# Binder swaps against glutathione peroxidase

The target is a eukaryotic glutathione peroxidase.

Target sequence: MGASESVPEKSIHEFTVKDIRGKDVQLSTYRGKVLLVVNVASKCGFTDSNYTQLTQLYNKYKEKGLEILAFPCNQFLRQEPGTSEEAQEFACTRYKAEYPIFKKVRVNGPDATPVYKFLKSNASGFLGSRIKWNFTKFLVNKEGQVIKRYGPTTSPLAIEADIKKAL

Starting minibinder: QEEFDVEELQEMSPEQVIRILLKRLGENGNLEEKRQEFRQEFEEIMENEEDSEETKRKKLELLILKILEAL

Modelled complex:
């Protein structure tokens, strides 16, 4: 890598999000971990396959430094209509999701949560384009820089090679 | 160029969204062949009487994503 190509001055670690109870969580607490950031929904046609595979990835790599940050979002056909607590309960009881599930957010529009504005603006090879559907994924390196964005049809297990490279 | 307003789409069924997206494809003459292909796929999904409601929903959502990627 050329030194002049190390341009990003922002890190996901500079952002604060809210946990399911509305308590502030500084993302700097995840410094040194590879992050897979995903907007999720309980009533999407892709829900079963994505949650199943996210849990598989997490169990395989959590002790090696992977963290998954899941953000419930109701913006795509209202497929996450319940409370943040209901979204967490669904994922935990049905798919054994032990990774963090945060308070519901908006990912598009003027009221999009700041961390999603950051993610969209910093995905290599993308021009800050809108999130197009549930289960869009962002891979973030240990320094908090966005490495890559994956669309909804890219399964979590298809990201495994990129995760291993970033670890 | 033209962005979808996510809030306008929130009240719509997958079928309604597909109809809107097909109209958008038709507004670009370079995409007419793709529009006809997606329209045929939509009709096949809607005419299938053996698929469960869940399977139909997954197929409709996959079609939405295919159309969005073509736009």
């Amino acid at each position: 890598m050329g030194a002049s190509e190390s341009v990003p001055e922002k890190s996901i670690h500079e952002f604060t999000v809210k946990d399911i109870r509305g308590k502030d969580v500084q993302l700097s607490t995840y410094r040194g971990k590879v992050l897979l950031v995903v907007n999720v929904a309980s009533k999407c046609g892709f829900t079963d396959s994505n949650y199943t595979q996210l849990t598989q990835l997490y169990n395989k790599y959590k002790e090696k430094g992977l963290e998954i940050l899941a953000f419930p979002c109701n913006q795509f056909l209202r497929q996450e209509p319940g409370t943040s607590e209901e979204a967490q309960e669904f994922a935990c009881t049905r798919y054994k999701a032990e990774y963090p599930i945060f308070k519901k957010v908006r990912v598009n529009g003027p009221d999009a949560t700041p961390v999603y504005k950051f993610l969209k603006s910093n995905a290599s090879g993308f021009l800050g384009s809108r999130i197009k559907w549930n289960f869009t994924k962002f891979l973030v390196n240990k320094e908090g820089q966005v490495i890559k964005r994956y669309g909804p049809t890219t399964s979590p297990l298809a990201i495994e090679a990129d995760i291993k490279k970033a670890l | 160029q033209e962005e979808f307003d996510v809030e306008e789409l929130q009240e719509m069924s997958p079928e309604q969204v597909i109809r809107i997206l097909l109209k958008r494809l038709g507004e670009n003459g370079n995409l007419e062949e793709k529009r006809q292909e997606f329209r045929q796929e939509f009709e096949e999904i809607m005419e299938n009487e053996e698929d469960s409601e869940e399977t139909k929903r997954k197929k409709l959502e996959l079609l939405i994503l295919k159309i969005l990627e073509a736009l």

All structures and binding effects here are computed rather than measured, so they may be mistaken.

## V6A/P14A/L62F/L68V

For V6A/P14A/L62F/L68V, the predicted outcome is a loss of affinity, so the starting design remains the template, the design being built on. In it, binder P14 rests against target L77 and binder L62 against target F46. Binder L68 only grazes target K132, and binder V6 has no consistent partner.

The mutant cannot be placed reliably on the target. Shrinking three side chains while enlarging another may spoil the fit, but no single swap can be blamed.

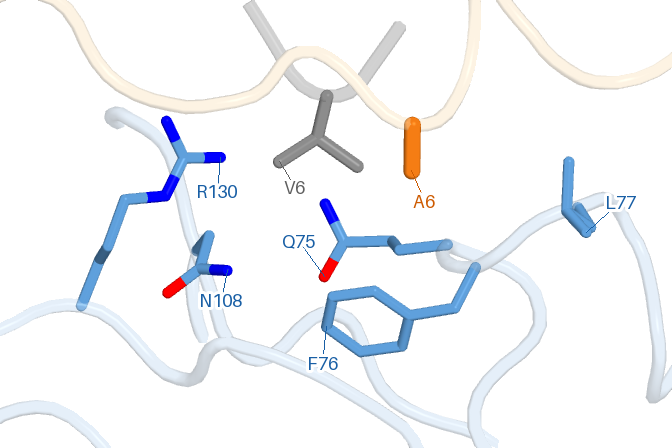
V6A near target Q75, F76 and L77, with the old side chain gray, the new one orange and target residues blue. Here and below, any dashes link polar atoms that lie close in one sampled model; only those that persist from model to model count as bonds in the text.

## Q10N

The Q10N mutant shows no predicted gain or loss and is not kept. In the binder's N-terminal loop, Q10 lies against target Q75 and R78. The shorter N10 lies against target L77 and R78 and hydrogen-bonds to the L77 backbone, while binder E3 gains a hydrogen bond to target S129. The new contacts appear to be an even trade for the old.

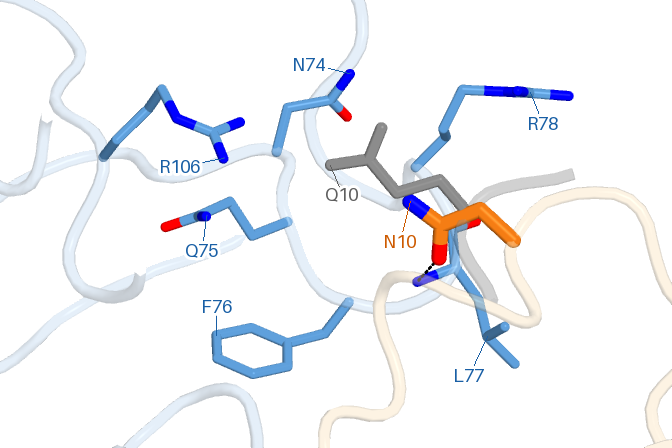
Q10N beside target Q75, L77 and R78.

## E3W/E61N/L62Y/L65F

In terms of predicted binding, E3W/E61N/L62Y/L65F is a step backward, and the template stays. Binder E3 only brushes target R130, but the helix 3 residues are well engaged. Binder E61 hydrogen-bonds to target Q79 and the G45 backbone and touches W133. Binder L62 meets target F46, and binder L65 nestles among target F46, W133, P152 and T153.

No dependable binding mode emerges for the mutant. Asparagine may be too short for glutamate's partners, or the new rings may crowd the surface.

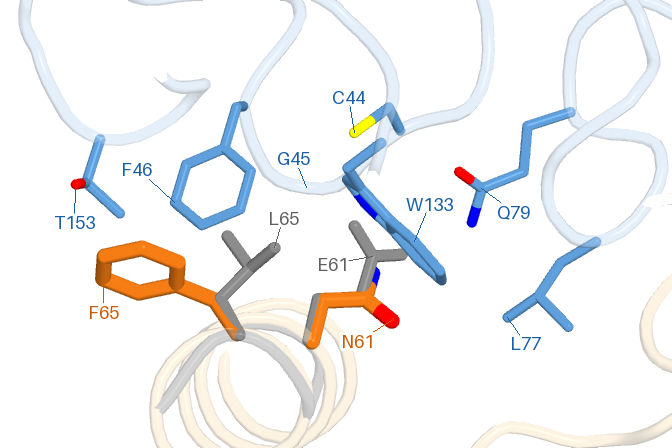
E61N and L65F laid onto the template's pose, with target G45, F46, Q79 and W133.

## Q10S

With Q10S, the modelled complex seems about as tightly bound, so the template is unchanged. Binder S10 keeps glutamine's contact with target R78 and gives up the one with Q75, which suggests that this Q75 contact contributes little.

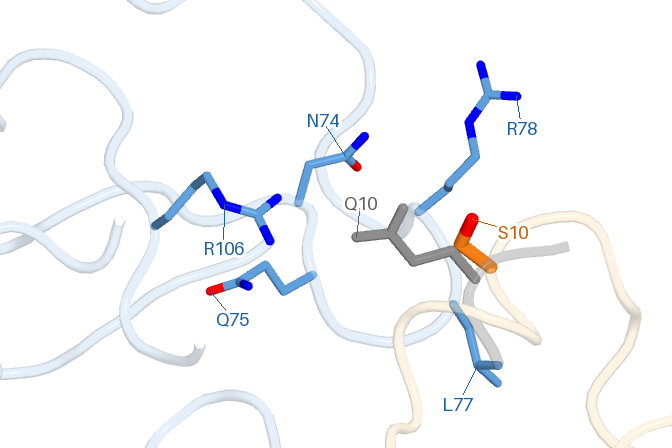
Q10S near target Q75 and R78.

## E11G/E69D

Given E11G/E69D, the binder is expected to bind better, and this mutant becomes the template. Binder position 11 loses its salt bridge to target R78. On helix 3, where E69 hardly reached target T153, D69 forms a salt bridge with target K132.

The binder loop also gains contacts: E7 settles against target Q75, and Q10 hydrogen-bonds to the backbone of target N74 and L77. Glycine's flexibility may allow this, though its effect cannot be separated from that of the new salt bridge.

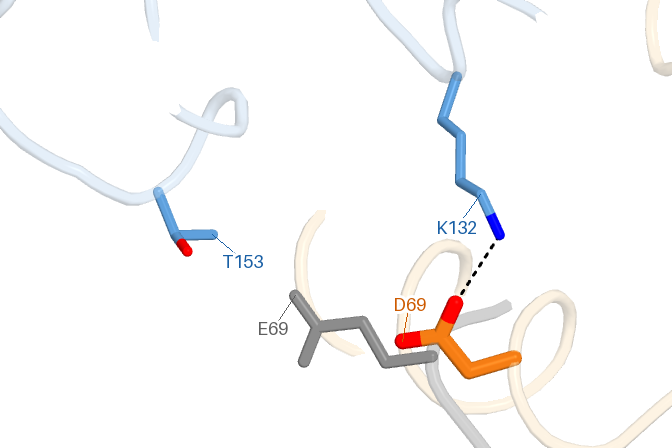
E69D with target K132 and T153.

## R57Q

The interaction made by the R57Q mutant is predicted to gain strength, and the swap is carried forward. On binder helix 3, R57 simply leans on target G45. Q57 keeps that contact and adds a hydrogen bond to the backbone of target K43. A neutral amide can both donate and accept hydrogen bonds, and may sit more comfortably than arginine near a lysine.

Elsewhere, binder V6 moves from target F76 to L77, and binder L62 picks up contact with target F46.

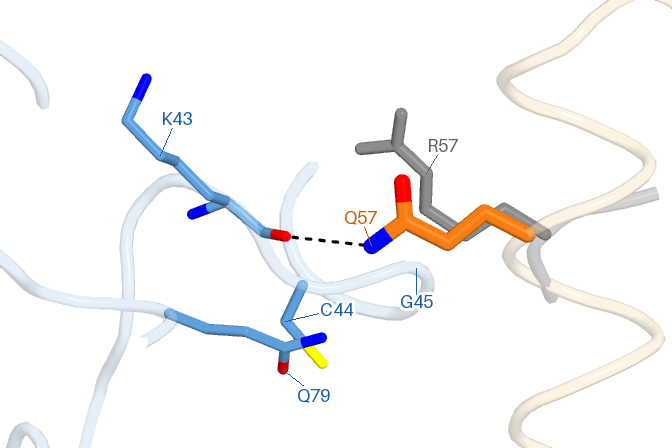
R57Q beside target K43, C44 and G45.

## E3W/Q10D/E61Y

For E3W/Q10D/E61Y, the prediction is a large loss of affinity, and the swaps are discarded. In the template, binder E3 touches target S129 and hydrogen-bonds to the R130 backbone, and binder Q10 lies against target R78. Binder E61 sits against target C44 and W133, hydrogen-bonding to Q79, W133 and the G45 backbone.

The mutant's position on the target is uncertain. A bulky tyrosine probably cannot reproduce the carboxylate's network, although the other swaps may contribute.

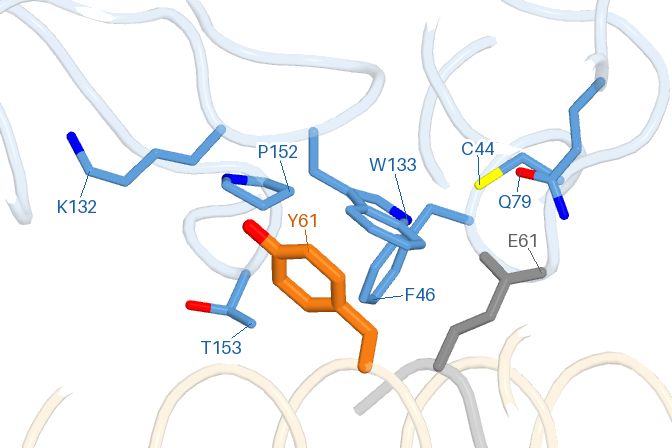
E61Y among target C44, F46, Q79 and W133.

## E7D

The E7D mutant is one to drop, as it is predicted to bind worse. Binder E7 forms a salt bridge with target R106 and both touches and hydrogen-bonds to target Q75. D7 keeps only the salt bridge. The charge is unchanged, so the likely cause is reach: aspartate is one methylene shorter.

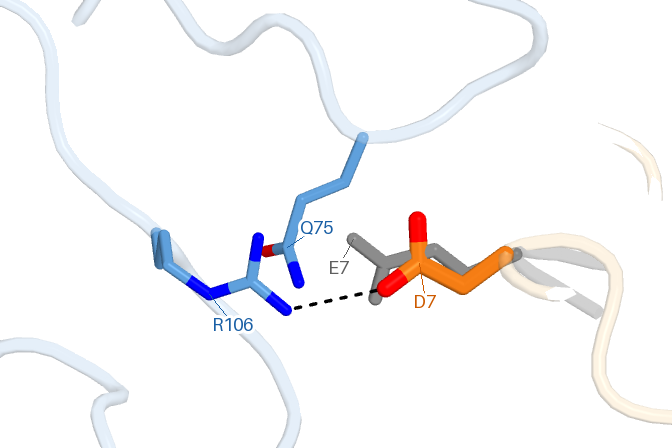
E7D with target Q75 and R106.

## E44K

In terms of computed binding, E44K is neither a gain nor a loss, and it is left out. Neither side chain at this position on binder helix 2 makes lasting contact with the target, which probably explains why reversing the charge is tolerated. Binder E61 loses its contact with target C44 at no evident cost.

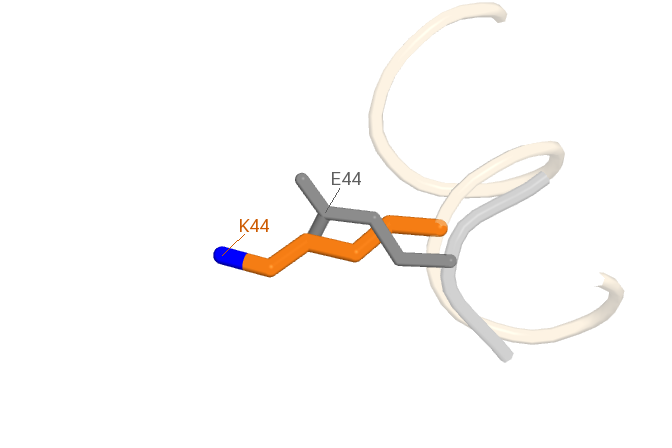
E44K, with no target residue close enough to draw.

## E7N/G11Q/M12V/Q57N

With E7N/G11Q/M12V/Q57N, the modelled complex seems far more loosely bound, so the template stands. The swaps replace binder E7, which holds target Q75 and R106, and shorten binder Q57, which reaches the target K43 backbone. Binder G11 and M12 only skim target R78 and L77, respectively.

There is no trustworthy arrangement from which to read new contacts. Since shortening position 7 alone is unfavorable, shortening and neutralizing it is a plausible contributor.

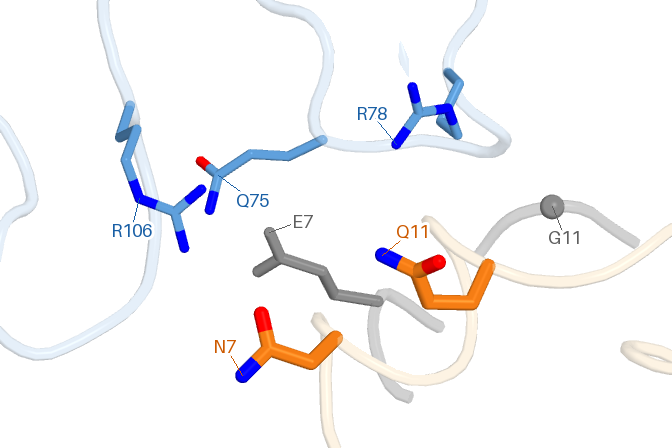
E7N and G11Q near target Q75, R78 and R106.

## E3M/D5E/M12D/Q57S

Given E3M/D5E/M12D/Q57S, the binder is expected to bind far worse, and nothing is carried forward. Binder M3 loses glutamate's hold on target S129 and the R130 backbone. Binder S57 loses the hydrogen bond to target K43 and scarcely reaches G45. Binder E5 still meets target R130, but binder position 12 loses its faint contact with target L77.

The binder also shifts, and its V6 leaves target L77. Losing backbone hydrogen bonds from both the loop and helix 3 may be what lets it move.

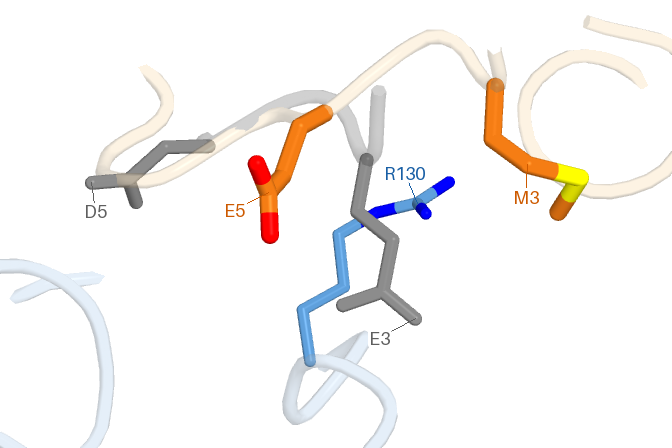
E3M and D5E near target R130, with the old binder laid onto the new pose.

## L62A

The interaction made by the L62A mutant keeps about the same predicted strength, so the template keeps leucine. Binder L62 rests on target F46, whereas A62 hardly reaches it. Leucine's bulk apparently adds little here.

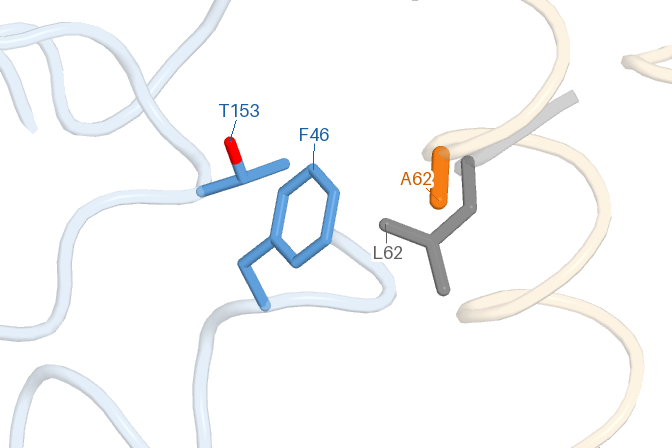
L62A with target F46 and T153.

## L62V

For L62V, the predicted outcome is essentially no change in affinity, and the swap is not adopted. Binder V62 contacts target F46 as leucine does. Together with alanine, this suggests that the position tolerates smaller aliphatic side chains.

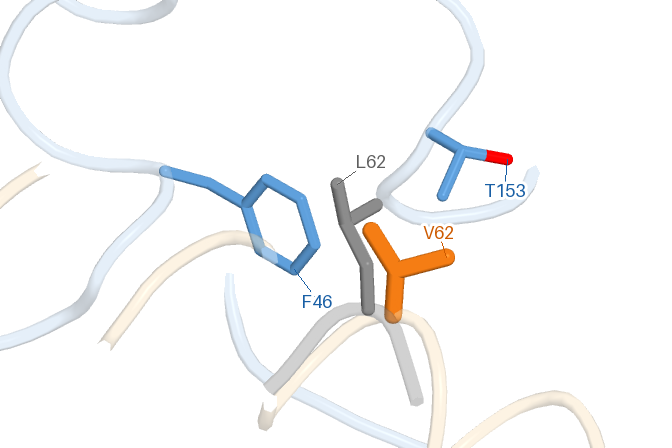
L62V with target F46 and T153.

## P14L/E54K/K58I

The P14L/E54K/K58I mutant is a keeper: it is predicted to bind far better and becomes the template. Binder E54 has no regular partner, whereas K54 forms a salt bridge with target D48, replacing a like charge with an opposite one. Binder I58 retains lysine's contact with target G45 but not with F46. Binder L14 remains peripheral, brushing target Q79 as well as L77, and binder E3 gains packing against target R130.

The charge pair is an attractive explanation, but none of these swaps is tested alone.

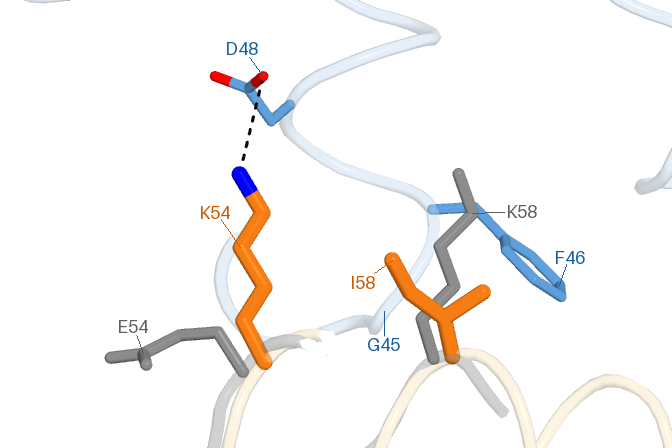
K58I and E54K beside target G45, F46 and D48.

## D5Y/V6M/Q10I/L65F

In terms of predicted binding, D5Y/V6M/Q10I/L65F is a large step backward and is set aside. Binder Y5 loses aspartate's salt bridge to target R130. Binder V6 touches target F76, L77 and W133, while M6 keeps only W133. Binder I10 still meets target R78 but lacks glutamine's hydrogen bonds to the backbone of target N74, Q75, L77 and R78.

On helix 3, binder F65 keeps target P152 but trades F46 and W133 for K132 and T153, perhaps because the ring fits poorly in leucine's place. Binder E3 and E7 also lose their hydrogen bonds to target R130 and Q75, and binder L62 leaves target F46. The damage is too widespread to assign to one swap.

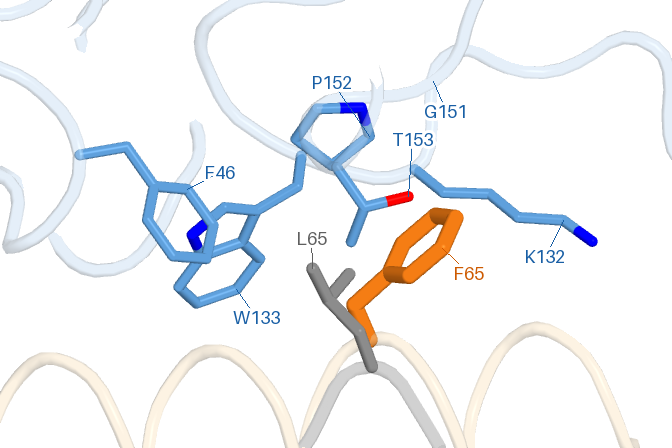
L65F among target F46, K132, W133, P152 and T153.

## Q10N/M12K/L62A/L65V

With Q10N/M12K/L62A/L65V, the modelled complex seems more tightly bound, and all four swaps are kept. Binder V65 preserves leucine's contacts with target F46, W133 and P152, and binder A62 still meets target F46. Binder L68 now settles against target K132 and W133, possibly because smaller neighbors let helix 3 approach.

Binder N10 keeps target R78 but loses the L77 packing and the backbone hydrogen bonds, and binder position 12 has no stable contact before or after. Q10N and L62A are each neutral on earlier templates, so the gain may come from L65V, M12K or the combination.

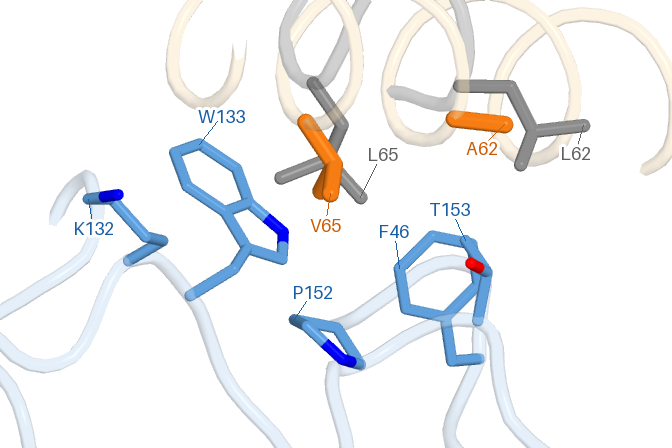
L65V and L62A with target F46, K132, W133 and P152.

## The resulting design

This last mutant is the best overall and is predicted to bind far better than the start, with a confidently modelled interface. It carries Q10N/E11G/M12K/P14L/E54K/R57Q/K58I/L62A/L65V/E69D.

Final sequence: QEEFDVEELNGKSLEQVIRILLKRLGENGNLEEKRQEFRQEFEEIMENEEDSEKTKQIKLEALIVKILDAL

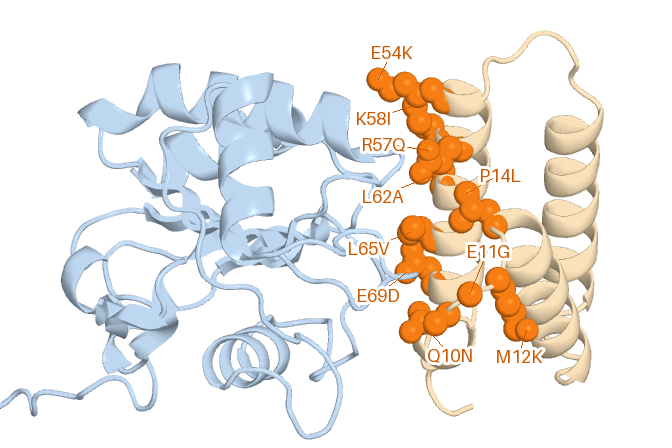
The whole final complex, with the target pale blue, the binder pale orange and side chains that differ from the start as orange spheres.

## What this target wants from a binder

The predictions favor aliphatic side chains on binder helix 3 against a site made mostly of loops. Binder I58, A62, I64, V65 and L68 together cover target G45, F46, W133 and P152. Position 62 accepts alanine, valine or leucine. Binder V6 adds packing against target F76, L77 and W133, and binder V17 against target L77.

They also favor polar side chains with enough reach: binder E61 for target G45, Q79 and W133, binder Q57 for the target K43 backbone, and binder E7 for target Q75 and R106. Single swaps support Q57 and E7, while the case for E61 rests on its contacts and on combined swaps.

Acidic residues suit the target's basic positions, with binder E3 and D5 at target R130 and binder D69 at target K132. Binder K54 arrives with a large predicted gain, but its salt bridge to target D48 is not among the final contacts, so its role is less certain. Binder position 10 accepts glutamine, asparagine or serine.

The predictions argue against shortening binder E7. Less directly, they also argue against shortening Q57, replacing E3, V6 or E61, and placing aromatic rings at binder positions 62 or 65. Those changes appear only alongside other swaps, but always in mutants predicted to bind worse.